# Fitting a nanobody to a Burkholderia DUF1566 protein

The binder covers a patch of loops and short strand segments where aromatic rings lie among charged side chains. This surface belongs to a DUF1566 domain-containing protein from Burkholderia, and the sequence here may be just one domain of it.

Target: MEATKNAIELPELNEGEHYAGILIGKDGAPSHHVILLAGDAEDLTWKAAKEWAASIGGDLPSRREQSLLFANLGEQFKRDWYWSAEQHSSNSGWAWYQLFHYGGQDCYGQFYEFRARAVRRLIIQ

Starting nanobody: EVQLVESGGGLVQAGGSLRLSCVASGIEDGLKYMAWYRQPPGNERDWVATIIKRKTDYADSVKGRFTVSRDNAKNTLYLQMNSLEPEDTATYYCWDKFDQIWGQGTLVTVSS

Predicted complex (target, then binder):
Amino acid sequence: MEATKNAIELPELNEGEHYAGILIGKDGAPSHHVILLAGDAEDLTWKAAKEWAASIGGDLPSRREQSLLFANLGEQFKRDWYWSAEQHSSNSGWAWYQLFHYGGQDCYGQFYEFRARAVRRLIIQ
Amino acid sequence: EVQLVESGGGLVQAGGSLRLSCVASGIEDGLKYMAWYRQPPGNERDWVATIIKRKTDYADSVKGRFTVSRDNAKNTLYLQMNSLEPEDTATYYCWDKFDQIWGQGTLVTVSS
């Protein structure tokens, strides 16, 4: 019997979670499953968004994860701006976010209040 | 489709005040991500003020003199400009950052 070489065991999902797919690791980092957690918070500064995501057992998504979320789970987001986990590299008062209206990514002041959703990650060996 | 129409510009003496309005049509979610810019004669557009939800921010040159506000029931963005100076002379534009739409502009001239 030939096993399907493309079969990937999907991770177990908790109630209200959605599977976004796999982010392929780069530069020695492992690949991981990306799971969207339940909940959609609004009117959070970047700091509050990070704290909120942690409070529900997750983390804000990276920019790469937000691209995956837009591609595979776009219907799970409002037509609005969502914080990412990433601070701007040269302006420490700014952080990245994704426009789930267009799927584009941009950065702006961390004291502005945007929406947040959280992910959890499962490493693939 | 979103359209933005500014009004309230005009000629005013230095030290005076004006209140600009920007009326939006075609807005479904209110005026959440808005800004004011201005273009002095012969120059590029400069950022003036931003209002995103409940947060505001201002260019250093207008801080303390200008106030941005919003009335969602009227779909109207405001810029209250006090203690006007001749260097405030410009065409003022509202900008919808979410939809990336500019208004047509309203001219403010501050005489000495």

Every structure and binding effect described here comes from computation rather than experiment. Residues are numbered sequentially along each chain, not by an antibody scheme. Substitutions are always in the binder, whose recognition loops are CDR1, CDR2 and CDR3. Each mutant is compared with the parent, the best design up to that point.

## 1. R54V

Q: In CDR2, R54 rests against target D43 and forms a salt bridge with target E113. What does R54V do?

A: Computed binding goes down, and the model finds no reliable placement for the mutant. A short, uncharged valine probably cannot serve these acidic neighbours. The parent stays.

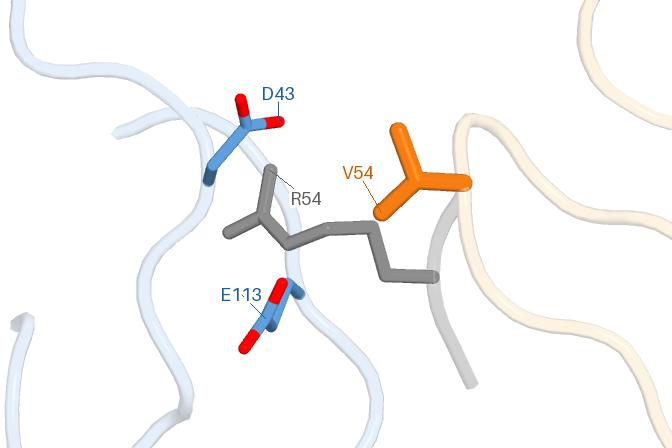
R54V beside target D43 and E113, with the old side chain gray, the new one orange and target residues blue. Dashes in these pictures mark polar contacts in a single prediction; the text goes by what most predictions agree on, which may be fewer bonds.

## 2. Y33G and F98L

Q: Y33 in CDR1 hydrogen-bonds to target D80 and lies against target W81 and F114. F98 in CDR3 touches target R79, W81 and H101. How do Y33G and F98L fare together?

A: The mutant is more likely to bind, by the model, and becomes the parent. G33 only grazes target W81, but binder K32 now reaches that ring and the backbone of target R79. L98 keeps the phenylalanine's partners, adds target D80 and makes a backbone hydrogen bond to target H101. Less bulk may let the loops settle closer, though this pair cannot apportion the credit.

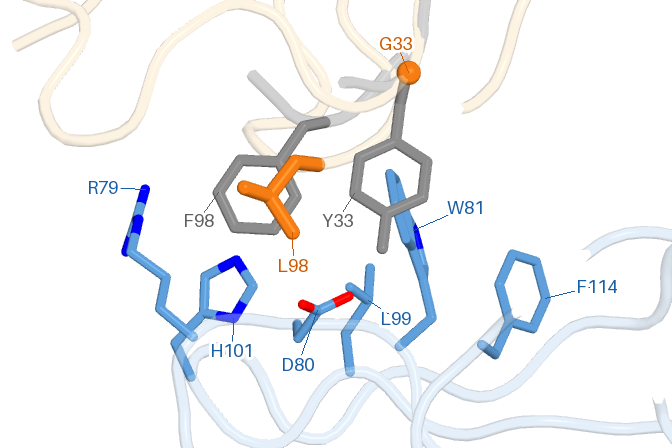
Y33G and F98L with target R79, D80, W81, H101 and F114.

## 3. L98Y and D99E

Q: L98 sits against target R79, D80, W81 and H101. Binder D99 forms a salt bridge with target R79 and a backbone hydrogen bond to target Y102. What follows from L98Y with D99E?

A: The pair is predicted to weaken binding greatly and is dropped. No dependable complex emerges. Both side chains grow, so crowding is plausible, but either could be responsible.

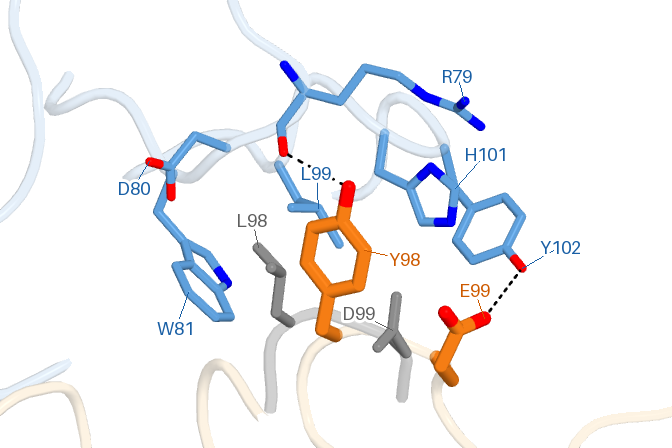
L98Y and D99E near target R79, W81, H101 and Y102.

## 4. K32N and L98F

Q: K32 in CDR1 pairs with target D80 and contacts target W81 and the R79 backbone. L98 lies between target R79 and H101. What happens with K32N and L98F?

A: Computed binding falls, so the parent stands. N32 merely brushes target W81, while F98 adds target L99 but lacks the backbone hydrogen bond to target H101. The lost charge and the larger ring may both contribute.

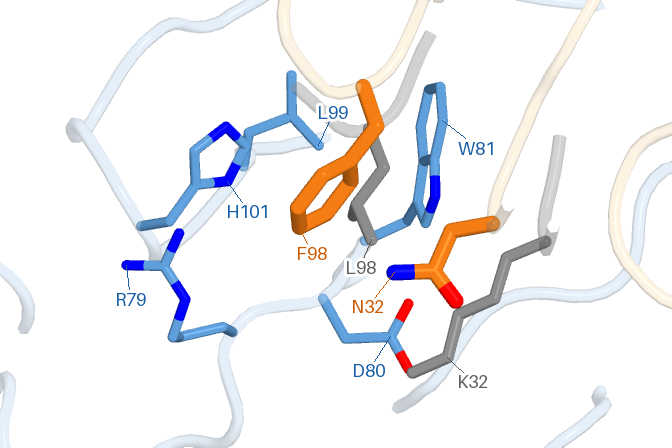
K32N and L98F among target R79, D80, W81, L99 and H101.

## 5. T50R

Q: T50 in CDR2 touches target Y108 and Y112, hydrogen-bonding to the former. How does T50R compare?

A: It is predicted to strengthen binding and is carried forward. R50 hydrogen-bonds to both tyrosines, and binder D57 gains a hydrogen bond to target Y112. Arginine's reach and broad polar tip probably suit rings that offer both a flat face and a hydroxyl.

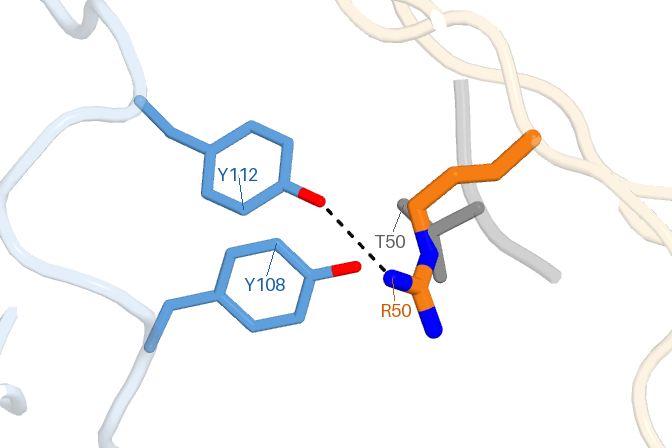
T50R next to target Y108 and Y112.

## 6. K32N and G33R

Q: K32 engages target R79, D80 and W81, while G33 scarcely meets target W81. What comes of K32N with G33R?

A: By the model, this mutant is far less likely to bind, and it is set aside. Its position on the target is uncertain. Arginine restores a positive charge to CDR1, but perhaps where there is too little room for it.

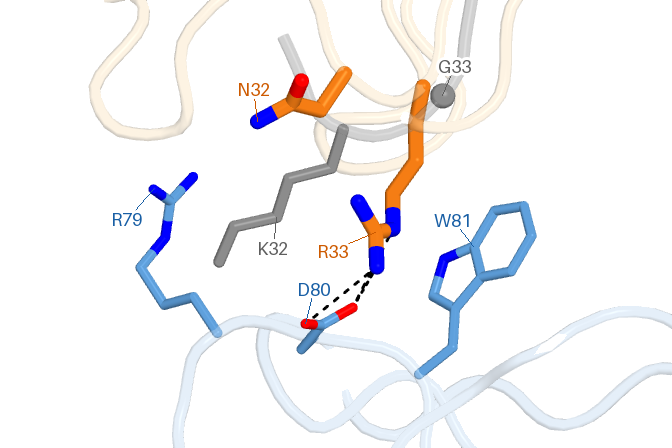
K32N and G33R by target R79, D80 and W81.

## 7. G33H and R50S

Q: G33 lies at the edge of target W81, and R50 hydrogen-bonds to target Y108 and Y112. What is the effect of G33H and R50S?

A: Computed binding drops sharply, leaving the parent in place. The model cannot settle on an arrangement. Histidine may crowd CDR1, and serine may be too short to span the tyrosines, but the effects are not separated.

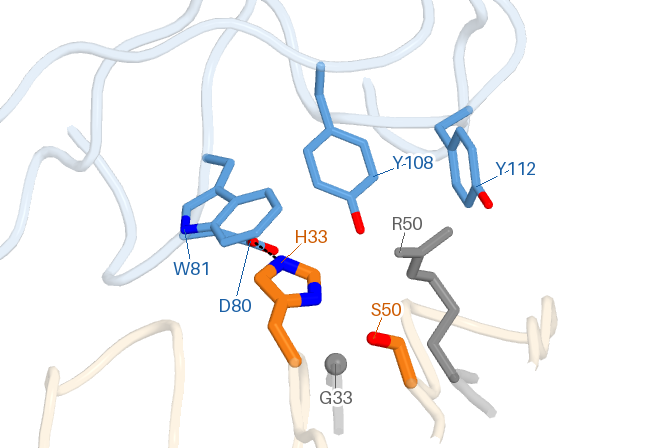
G33H and R50S with target D80, W81, Y108 and Y112.

## 8. K55N and L98F

Q: K55 in CDR2 leans on target Y112, and L98 contacts target R79, D80, W81 and H101. Where do K55N and L98F lead?

A: They are predicted to weaken binding substantially and are not kept. N55 gains a hydrogen bond to the target E113 backbone, but F98 lacks leucine's backbone bond to target H101. Salt bridges from binder K32 to target D80 and binder K53 to target D43 also disappear, suggesting a shift across the interface.

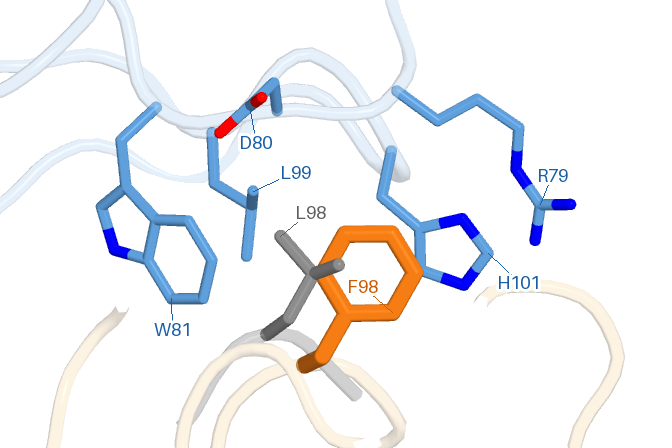
L98F amid target R79, D80, W81, L99 and H101.

## 9. K55R and D57K

Q: In CDR2, K55 rests on target Y112 and D57 hydrogen-bonds to it. What do K55R and D57K bring?

A: The mutant is much less likely to bind, by the model, so the parent remains. R55 reaches target F111, but K57 finds no lasting partner, and binder R50 loses its hydrogen bond to target Y108. Extra positive charge near R50 may unsettle the loop.

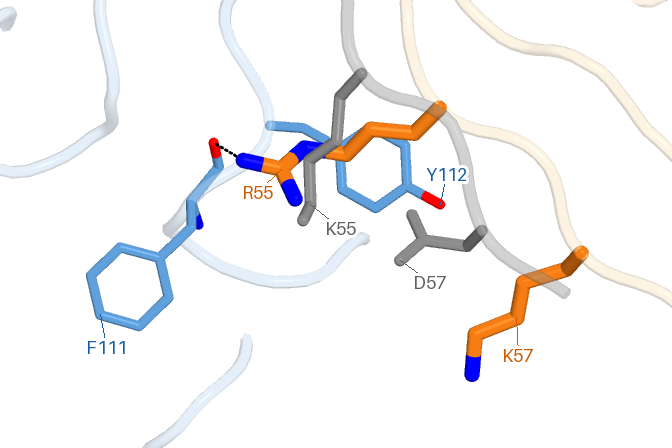
K55R and D57K beside target F111 and Y112.

## 10. K97H

Q: Binder K97 in CDR3 lies against target W81 and Y108 and hydrogen-bonds to target Y97. How does K97H perform?

A: Computed binding declines, and lysine stays. H97 keeps those partners and adds a hydrogen bond to target W81, while binder D57 loses its bond to target Y112. The contacts do not clearly explain the result.

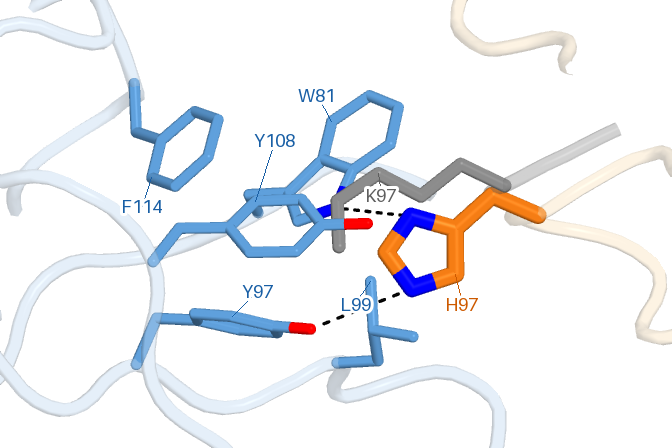
K97H among target W81, Y97 and Y108.

## 11. D99H

Q: Binder D99 forms a salt bridge with target R79. What changes with D99H?

A: The substitution is predicted to weaken binding and is discarded. H99 only skims target H101 and Y102. The salt bridge is gone, and neighbouring binder L98 loses its hold on target H101, so the ring may be displacing CDR3.

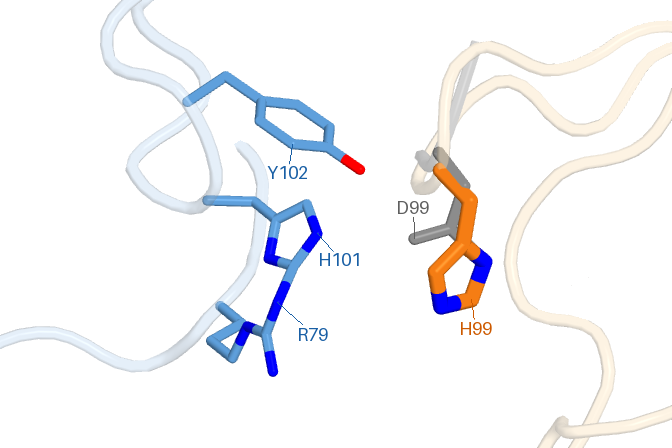
D99H near target R79, H101 and Y102.

## 12. K97M

Q: Binder K97 runs along target W81 and Y108, with a hydrogen bond to target Y97. What about K97M?

A: By the model, the mutant is less likely to bind, and the parent is retained. M97 keeps only target Y108, and binder R50 loses its hydrogen bond to that tyrosine. Methionine has a similar length but lacks the strongly polar tip that may help seat a side chain here.

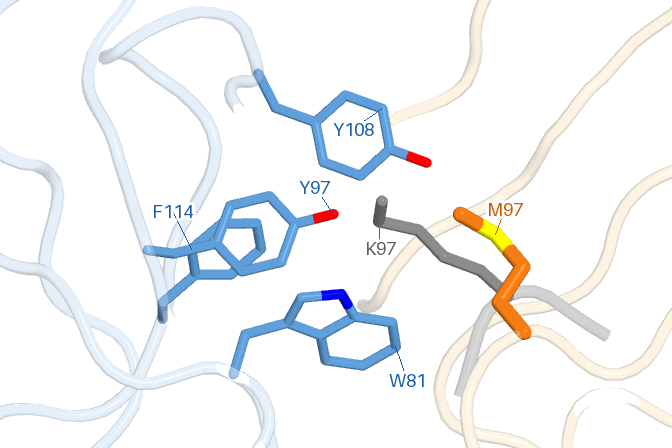
K97M with target W81, Y97, Y108 and F114.

## 13. R54F

Q: In this parent, R54 forms salt bridges with target D43 and E113. What does R54F do?

A: Computed binding goes down steeply, so arginine stays. F54 hardly meets either acid, and binder K53 loses its bridge to target D43. As with valine, a hydrophobic side chain seems a poor partner for these carboxylates.

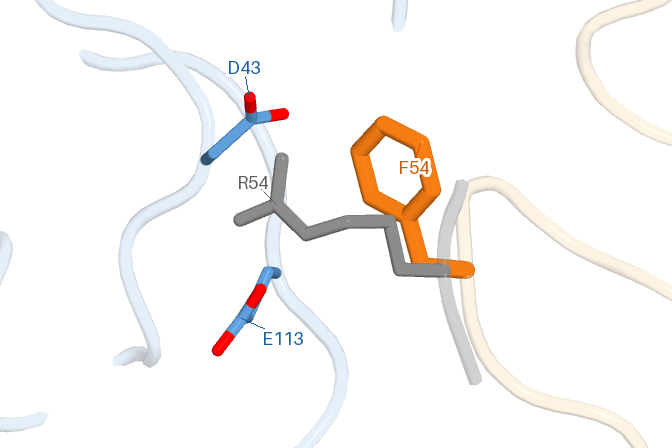
R54F beside target D43 and E113.

## 14. K53Y

Q: K53 in CDR2 forms salt bridges with target D43 and D80 and touches target W81. How does K53Y fare?

A: It is predicted to weaken binding severely and is not adopted. Y53 hydrogen-bonds to target D80 and lies against target W81, E113 and F114. The added packing apparently cannot replace a positive charge between the aspartates.

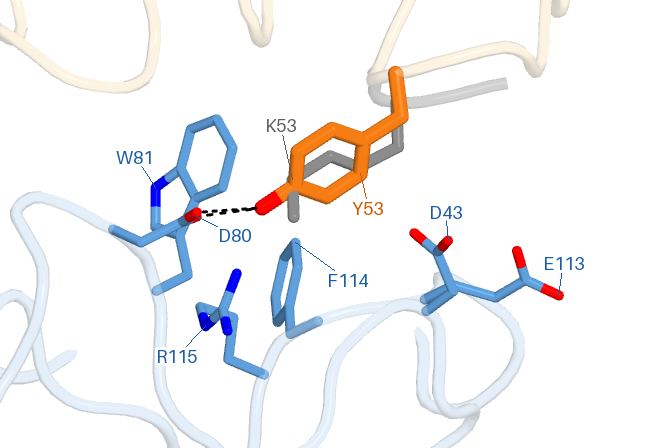
K53Y among target D43, D80, W81, E113 and F114.

## 15. I52L and K97R

Q: I52 in CDR2 sits on target W81 and Y112, while binder K97 contacts target W81, Y97 and Y108. What results from I52L with K97R?

A: This mutant is far less likely to bind, by the model, and the parent holds. R97 keeps lysine's partners and L52 adds target Y108 and F114, but binder R50 lets go of target Y112. Even conservative substitutions may disturb the fit among these rings, though the cause cannot be pinned on either.

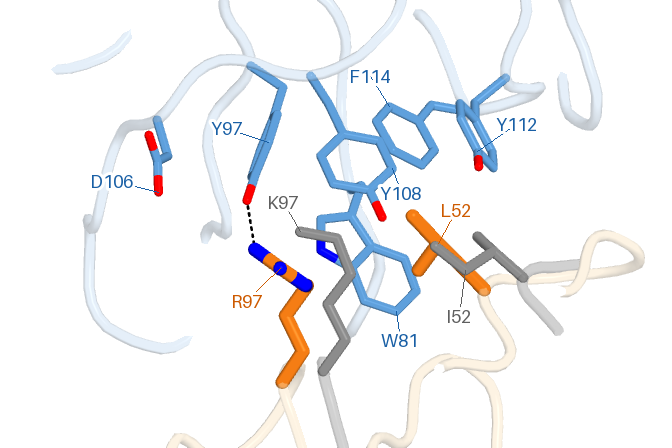
I52L and K97R with target W81, Y97, Y108, Y112 and F114.

## 16. K53R and K55Q

Q: K53 pairs with target D43 and D80, and K55 touches target Y112. What is the outcome of K53R and K55Q?

A: Computed binding decreases, and both lysines stay. R53 preserves the salt bridges and adds a hydrogen bond to the target E113 backbone, while Q55 still touches target Y112. Nothing in these contacts accounts for the decline.

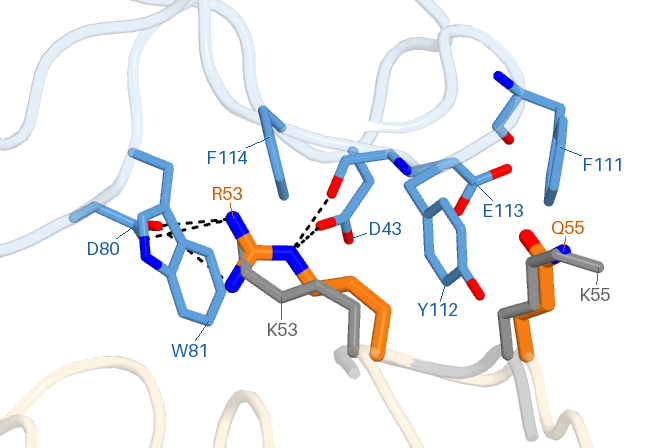
K53R and K55Q near target D43, D80, Y112 and E113.

## 17. L98F

Q: L98 nestles against target R79, D80, W81 and H101, with a backbone hydrogen bond to the histidine. What does L98F do alone?

A: The model predicts a large weakening of binding, so leucine remains. F98 touches the same residues but loses that hydrogen bond, and binder K32 and D99 lose their polar links to target R79. The ring probably holds the loops out of position. This suggests that F98L contributed to the gain in mutant 2, and that L98F could explain much of the loss in mutant 8.

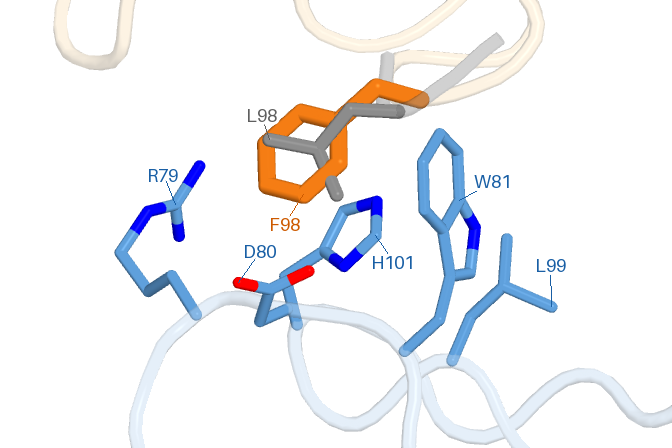
L98F against target R79, D80, W81 and H101.

## 18. K97E and D99S

Q: Binder K97 touches target W81 and Y108 and hydrogen-bonds to target Y97. Binder D99 pairs with target R79. How do K97E and D99S compare?

A: Computed binding goes up, making this the new parent. E97 keeps both ring contacts and hydrogen-bonds to target Y108, while S99 only brushes target R79. Binder R50, I52 and K55 gain packing against target Y108, F114 and F111 respectively, although hydrogen bonds to target Y112 are lost. Closer aromatic packing may outweigh those losses and the missing salt bridge. Neither substitution is tested alone.

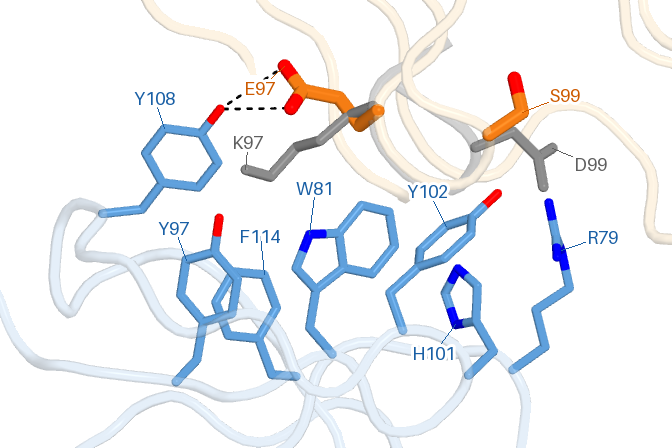
K97E and D99S with target R79, W81, Y97 and Y108.

## 19. L98M

Q: L98 still contacts target R79, D80, W81 and H101. What happens with L98M?

A: The mutant is less likely to bind, by the model, and is not kept. M98 retains the backbone hydrogen bond to target H101 but trades target D80 for target L99, and binder E97 gains contacts. These changes offer no clear explanation, though leucine's compact, branched shape may fit better.

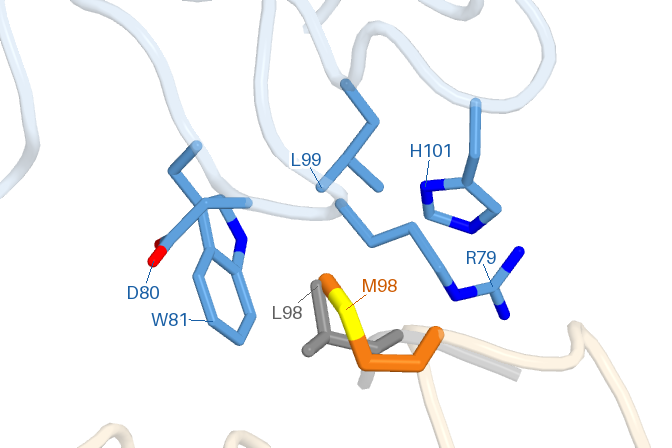
L98M amid target R79, D80, W81, L99 and H101.

## What this target wants

The best design is mutant 18, carrying Y33G, T50R, K97E, F98L and D99S. It is far more likely to bind than the starting nanobody, by the model, and its interface is predicted with confidence.

Final nanobody: EVQLVESGGGLVQAGGSLRLSCVASGIEDGLKGMAWYRQPPGNERDWVARIIKRKTDYADSVKGRFTVSRDNAKNTLYLQMNSLEPEDTATYYCWDELSQIWGQGTLVTVSS

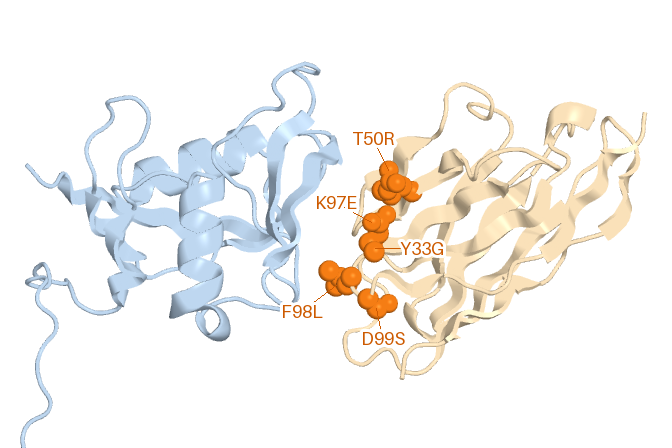
The whole final complex, with the target pale blue, the binder pale orange and side chains that differ from the start as orange spheres.

The predictions favor positive charge facing the target's acids: binder K53 between target D43 and D80, binder R54 at target E113, and, on less direct evidence, binder K32 at target D80 and K55 at target E113.

Against the aromatic residues, they favor binder R50 reaching target Y108 and Y112, with binder I52 packed among those tyrosines and target W81 and F114. Binder E97 lays a flexible chain with a polar tip along target W81 and Y108, though its support comes only in combination with S99. At binder position 98, leucine is the preferred fit beside target R79, D80, W81 and H101. Glycine at binder position 33 also appears suitable, but is never varied alone.

The predictions argue against uncharged replacements at binder positions 53 and 54, aromatic rings or methionine at 98, histidine at 97 or 99, and methionine at 97. Added bulk at 33 and lysine at 57 are suspect too, though only from paired substitutions. Extra contacts alone are a poor guide, since several mutants gain them while computed binding falls.